Substitutions in a helical minibinder against chorismate mutase from Maricaulis

Arginine was the residue that marked this site. Several arginines lined one helical stretch of the target, chorismate mutase, the enzyme that converts chorismate to prephenate, and they gave that part of the surface a strong positive charge. The binder was a 64-residue minibinder that met the target mainly through two helices. The structures and the rankings below were all computed, and neither binding nor affinity was measured.

Target sequence: MTRSPLDRVRQEIDTVDAALVSLLARRHRLVTRAARLKSSSNLAVVDANRQEAVLSNARRSAELHGLAIDLIDRIWPEMIDFWVTYQNSLSDQSGMLPPASGTRLNQLVQPQEPHH
Starting binder sequence: SSYTFEDWFDDLLADFEADMARARALRDAGYDPAEQSEELASLELTYEDLRQPYERYLRENPAQ

Target Arg26 sat at the center of the charged stretch, with Arg29, Arg33 and Arg36 further along. In the starting model, binder helix 2 faced these arginines with Glu38, Glu39, Ser42, Leu43, Leu45 and Thr46. Binder helix 1 placed Phe5, Trp8, Phe9 and Phe16 against a less charged surface that included target Val16, Ala19 and Leu23. Near the binder's C-terminal end, Tyr57, Glu60 and Asn61 reached target Gln11. Each design below was compared with the baseline, meaning the best design up to that point.

1. The first design combined E6K in helix 1 with E39Q in helix 2. Glu6 had made no steady contact with the target, whereas Glu39 had formed a salt bridge with target Arg26. The pair was predicted to be damaging, and the baseline was kept. The model did not place either new side chain reliably, so the new contacts are unknown. Glutamine is neutral, so a lost charge pairing with Arg26 was a plausible reason, although E6K could have contributed.

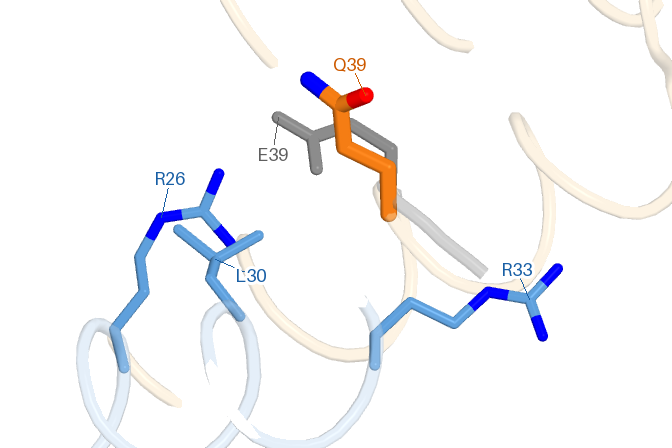
Close-up of E39Q, with the old side chain in gray, the new one in orange and target residues Arg26, Leu30 and Arg33 in blue. Each close-up shows one of several predicted models, with close polar atoms joined by dashes; only those that persist from model to model count as bonds in the text.

2. The second design carried E39S and T46D, both in helix 2. Glu39 had paired with target Arg26. Thr46 had packed against Arg26, hydrogen-bonded to Arg29 and made a backbone hydrogen bond to Ser22. By the score this design was far inferior to the baseline, which stayed in place. Neither replacement was positioned with confidence. Serine is neutral and cannot replace the charge of Glu39, which may have mattered, but the separate effect of T46D could not be read from this result.

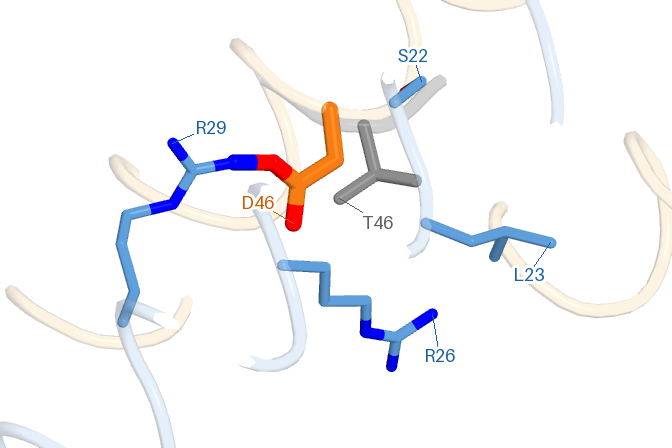
Close-up of T46D, with target residues Ser22, Leu23, Arg26 and Arg29.

3. S42V and L50I were tested together in helix 2. Ser42 had hydrogen-bonded to target Arg26 and Arg29, with a further backbone hydrogen bond to Arg29, while Leu50 had packed on target Ala19 and Ser22. The combination was predicted to be severely harmful and was not carried forward. The modelled placement was too uncertain to show what the new residues touched. Valine has no polar side-chain group to offer the arginines, a likely part of the loss; the share due to L50I was not isolated.

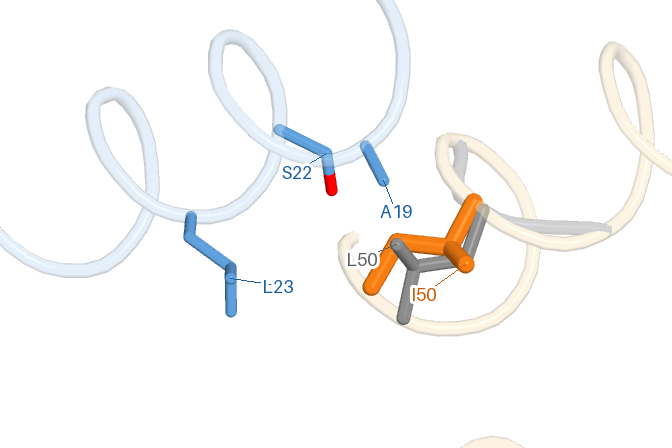
Close-up of L50I, with the variant laid onto the earlier design's pose and target residues Ala19, Ser22 and Leu23 shown.

4. The next design joined D49E with E60A, again in helix 2. Asp49 had only grazed target Ser22, and Glu60 had hydrogen-bonded to target Gln11. The two substitutions together were predicted to be advantageous, and the design became the new baseline. Glu49 now came near target Ser22, Ala25 and Arg29, though only lightly, and Ala60 made a backbone hydrogen bond to target Arg3. The longer acidic side chain at 49 may have suited the neighborhood of Arg29, but the gain could not be assigned to either substitution.

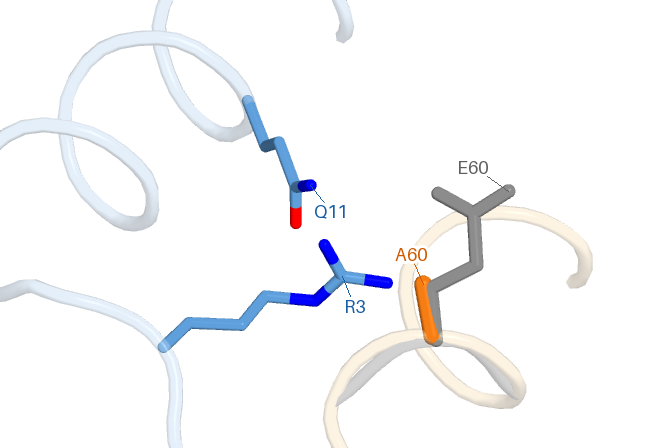
Close-up of E60A, with target residues Arg3 and Gln11.

5. L43G and E49D followed, the second restoring the aspartate of the starting design. In the baseline, Leu43 packed on target Arg26 and Glu49 lay at the edge of Ser22, Ala25 and Arg29. This design was much inferior by the score, so the baseline was unchanged. No dependable contacts were modelled for Gly43 or Asp49. Glycine has no side chain with which to cover Arg26, which probably hurt, while the cost of shortening residue 49 remained unresolved.

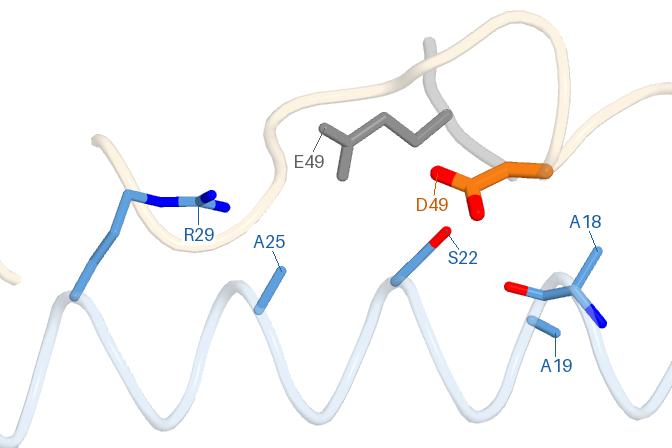
Close-up of E49D, with the variant laid onto the earlier design's pose and target residues Ala18, Ala19, Ser22, Ala25 and Arg29 shown.

6. S42D was a single substitution in the middle of helix 2, where Ser42 hydrogen-bonded to target Arg26 and Arg29. It was predicted to be helpful, and the design replaced the baseline. Asp42 formed salt bridges with both arginines and also packed on Arg29. The likely reason was charge: a negative side chain suits two neighboring positive ones better than a neutral hydroxyl does.

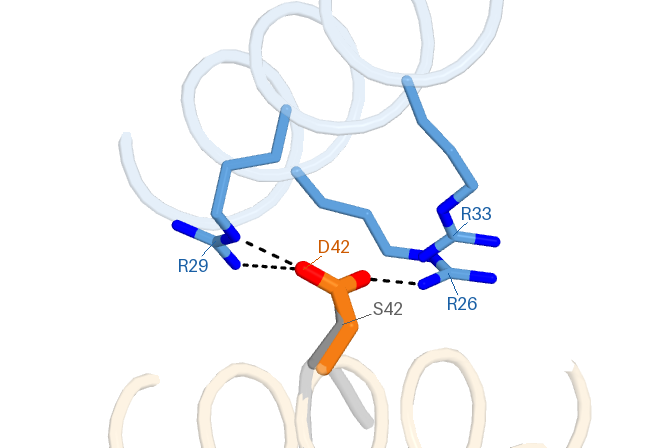
Close-up of S42D, with target residues Arg26, Arg29 and Arg33.

7. Y54K changed a helix 2 residue nearer the C-terminal end, where Tyr54 packed on target Thr15. The substitution was predicted to be harmful, and the baseline held. Lys54 made only slight contact with Thr15. Lysine lacks the aromatic ring that had covered the threonine, which may account for the drop.

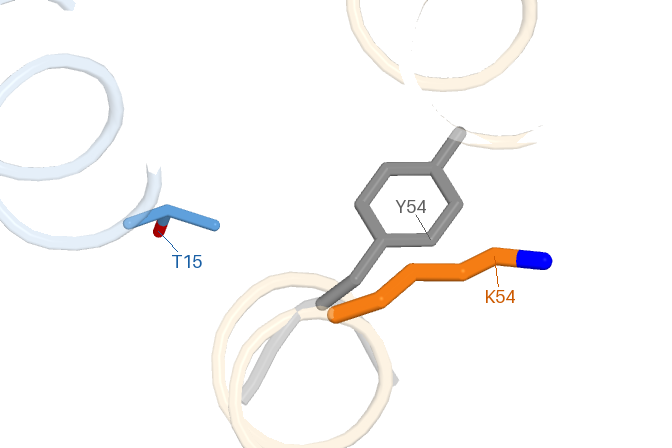
Close-up of Y54K, with target residue Thr15.

8. L45Y altered a helix 2 position where Leu45 packed on target Arg29. The change was predicted to be tolerated, scoring about level with the baseline, which was retained. Tyr45 also packed on Arg29, so one nonpolar surface had in effect been exchanged for an aromatic one. Elsewhere, binder Glu6 came close to target Glu12, a pairing of like charges that may have offset any benefit.

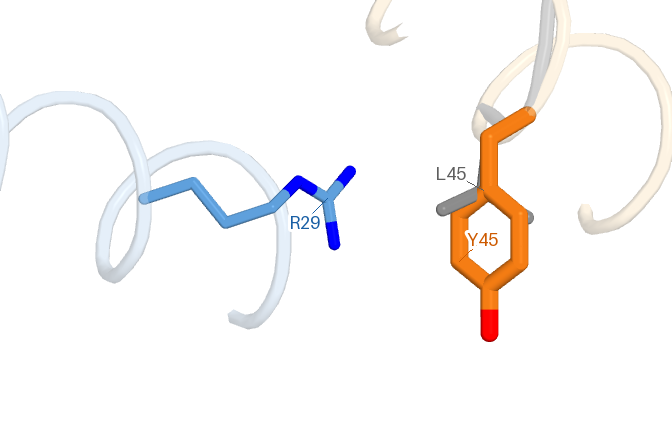
Close-up of L45Y, with the old binder laid onto the new pose and target residue Arg29 shown.

9. A34D was made at a helix 2 position where Ala34 had no steady contact with the target. The substitution was predicted to be harmless: the design ranked about equal to the baseline and did not replace it. Asp34 made no steady contact either. A position this far from the target would be expected to have little influence on the interface.

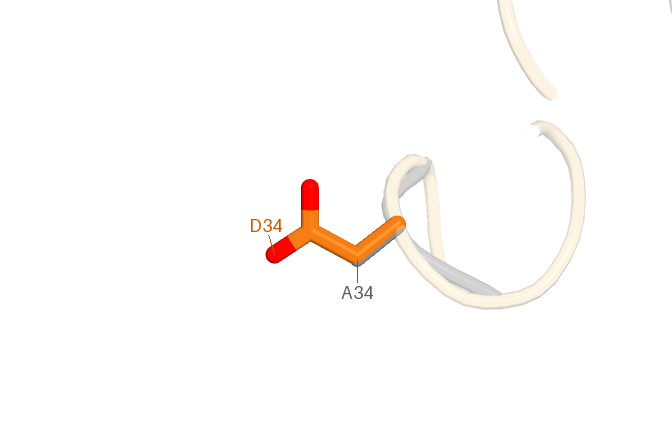
Close-up of A34D, with the old binder laid onto the new pose and no target residue close enough to be drawn.

10. E39P and E49Q were introduced together in helix 2. By this stage Glu39 formed salt bridges with both target Arg26 and Arg33, and Glu49 lightly touched Ser22 and Arg29. The design was predicted to be highly damaging and was set aside. Pro39 had no steady target contact, and Gln49 kept only a slight touch on Ser22. Neighboring Glu38 shifted its salt bridge to Arg26 and gave up those with Arg33 and Arg36. Both substitutions removed negative charge facing the arginines, and proline commonly disrupts helices, so either feature could have contributed.

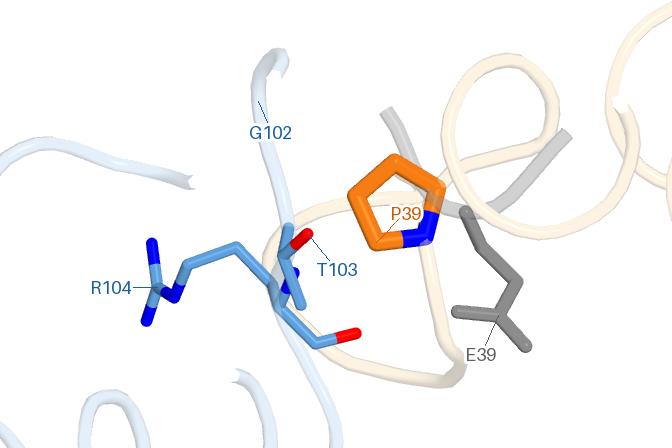
Close-up of E39P, with the old binder laid onto the new pose and target residues Gly102, Thr103 and Arg104 shown.

11. L50W enlarged a helix 2 side chain that packed on target Ala19 and Ser22. Made alone, it was far inferior by the score, and the baseline stood. Trp50 was not short of contacts: it packed on Ala19 and Leu23, and hydrogen-bonded to Ser22 and to the backbone of Ala19. However, binder Phe16 lost its packing on Leu23 and Arg26. The bulk of tryptophan probably crowded out that neighboring contact.

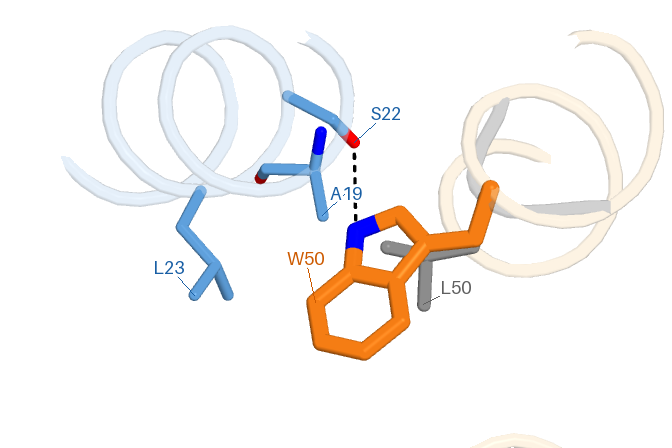
Close-up of L50W, with the old binder laid onto the new pose and target residues Ala19, Ser22 and Leu23 shown.

12. E6D and F16R both fell in helix 1. In the baseline Glu6 now formed a salt bridge with target Arg8, and Phe16 packed on target Leu23 and Arg26. Together the substitutions were predicted to be strongly harmful, leaving the baseline as it was. Neither new side chain had a trustworthy modelled position. Arginine at 16 would bring positive charge toward Arg26 and remove an aromatic surface, a probable source of trouble, though E6D was not tested separately.

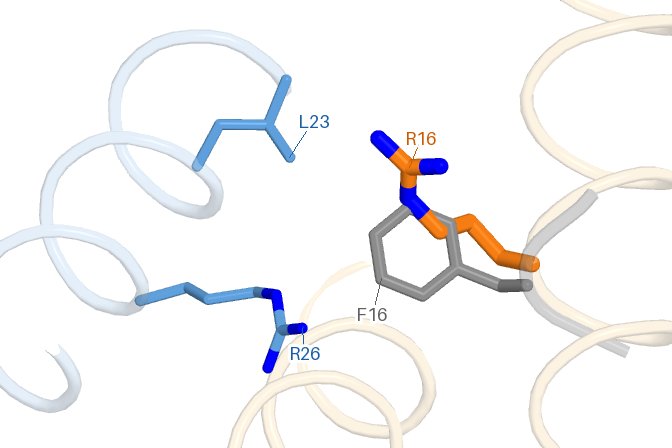
Close-up of F16R, with the variant laid onto the earlier design's pose and target residues Leu23 and Arg26 shown.

13. F16L in helix 1 was paired with L43F in helix 2. Phe16 packed on target Leu23 and Arg26, and Leu43 also packed on Arg26. The pair scored far below the baseline and was not adopted. Phe43 still packed on Arg26, but Leu16 held no steady contact with the target. Asp42 gained packing on Arg26 and Glu49 gained a hydrogen bond to Ser22, evidently without making up the difference. The smaller, non-aromatic side chain at 16 was the more likely weakness, but the pairing left this unproven.

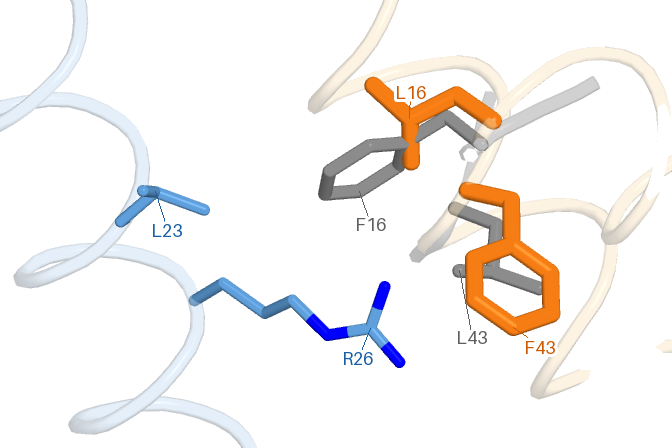
Close-up of F16L and L43F, with target residues Leu23 and Arg26.

14. E38Q in helix 2 was combined with N61D in the C-terminal loop. Glu38 packed on target Arg33 and formed salt bridges with Arg33 and Arg36, while Asn61 hydrogen-bonded to target Gln11. The design was predicted to be heavily damaging, and the baseline remained. Gln38 kept its packing on Arg33 but not the salt bridges. Asp61, in contrast, packed on Arg3 and formed salt bridges with Arg3 and Arg8. The new charge pairs at the loop did not rescue the design, and the lost charge at 38 was a reasonable, though not isolated, explanation.

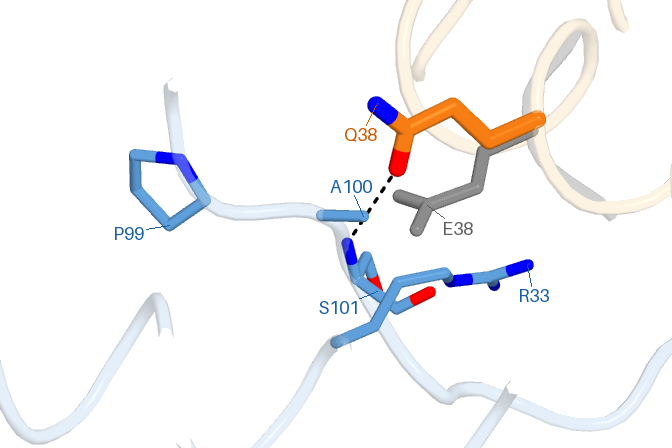
Close-up of E38Q, with the old binder laid onto the new pose and target residues Arg33, Pro99, Ala100 and Ser101 shown.

15. F16H in helix 1 was joined by E49Y in helix 2. Phe16 packed on target Leu23 and Arg26, and Glu49 had light contact with Ser22 and Arg29. By the score the result was far inferior, and nothing was carried forward. His16 only skimmed Leu23, and Tyr49 only skimmed Ser22. Trp8 gained packing on Val16, but Leu45 lost its packing on Arg29. Histidine is more polar than phenylalanine and probably suited the Leu23 surface less well, with E49Y a possible contributor.

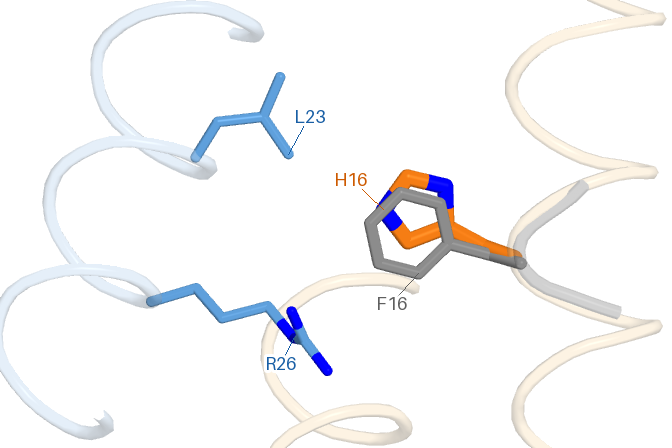
Close-up of F16H, with target residues Leu23 and Arg26.

16. N61Y returned to the C-terminal loop as a single substitution, at the residue that hydrogen-bonded to target Gln11. It was predicted to be tolerated, neither superior nor inferior to the baseline, which was kept. Tyr61 packed on Arg3, Arg8 and Gln11. The broader aromatic contact seemingly did no more than balance the lost hydrogen bond.

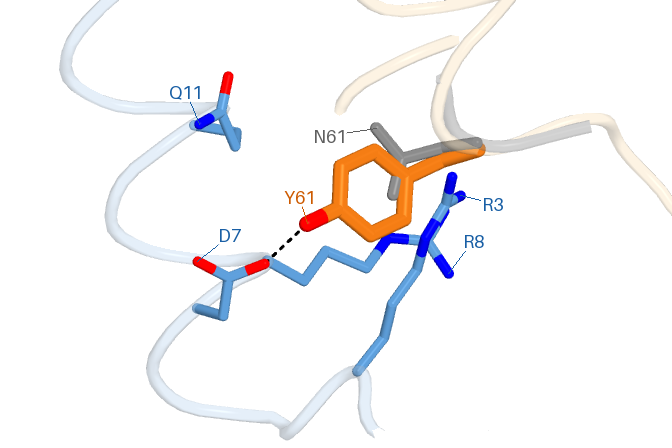
Close-up of N61Y, with the old binder laid onto the new pose and target residues Arg3, Asp7, Arg8 and Gln11 shown.

17. E35Y and P53Q were made together in helix 2. Glu35 had no steady target contact, and Pro53 packed on target Ala18. The pair was predicted to be advantageous and became the new baseline. Tyr35 packed on and hydrogen-bonded to Arg33. Gln53 kept the packing on Ala18 and added hydrogen bonds to Ser22 and to the backbone of Ala18 and Ala19. Some packing was lost, from Leu50 on Ser22 and from Tyr54 on Thr15. The added polar contacts plausibly outweighed this, but the two contributions were not separated.

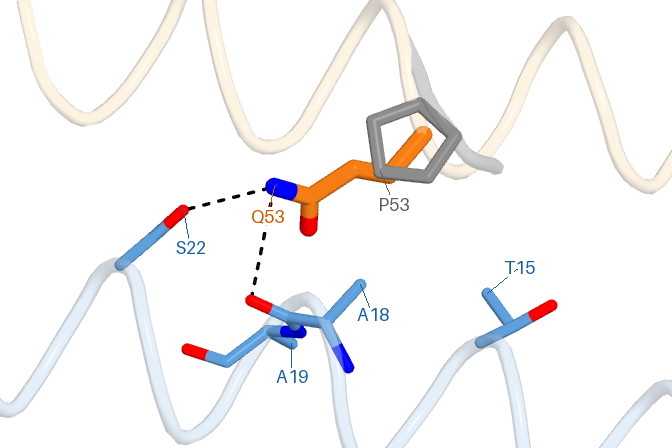
Close-up of P53Q, with target residues Thr15, Ala18, Ala19 and Ser22.

This last design was the best overall and was predicted to be far superior to the starting binder. It differed from the start by E35Y, S42D, D49E, P53Q and E60A.

Final binder sequence: SSYTFEDWFDDLLADFEADMARARALRDAGYDPAYQSEELADLELTYEELRQQYERYLRANPAQ

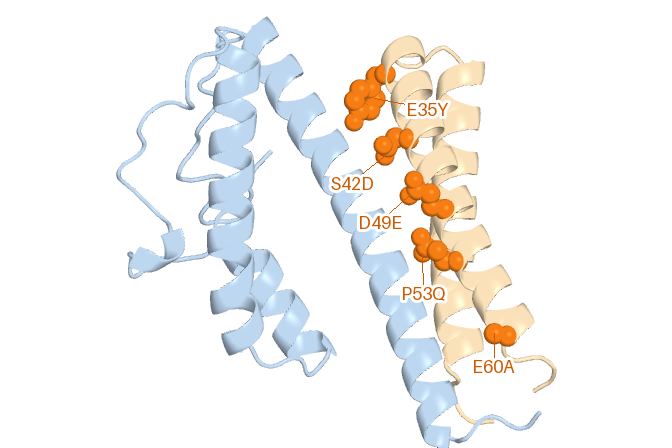
The whole final complex, with the target in pale blue, the binder in pale orange and the side chains that differ from the start as orange spheres.

Taken together, the predictions favored a binder that met the target's arginines with acidic side chains on helix 2. The clearest evidence was at position 42, where aspartate alone improved on serine. Glutamate at 38 and 39 fitted the same pattern: every design that replaced either one ranked lower, though always alongside another substitution. Glutamate also appeared preferable at 49, with the same reservation.

On helix 1, the predictions favored phenylalanine at 16, against target Leu23 and Arg26. Arginine, leucine and histidine there all accompanied large losses, but never as single changes. At 50, leucine was favored over tryptophan, which cost much on its own; isoleucine was tested only in a pair. Tyrosine was favored over lysine at 54. A nonpolar side chain suited position 43, where glycine appeared in a much poorer design, and position 45 accepted either leucine or tyrosine.

Polar or aromatic side chains able to hydrogen-bond looked promising at 35 and 53, although these were tried only together. Position 61 tolerated tyrosine, and position 34 had little effect when changed to aspartate. The predictions advised against removing negative charge near the arginines, placing positive charge at 16, or adding bulk at 50 that displaces Phe16. They also showed that new contacts alone did not ensure a better design.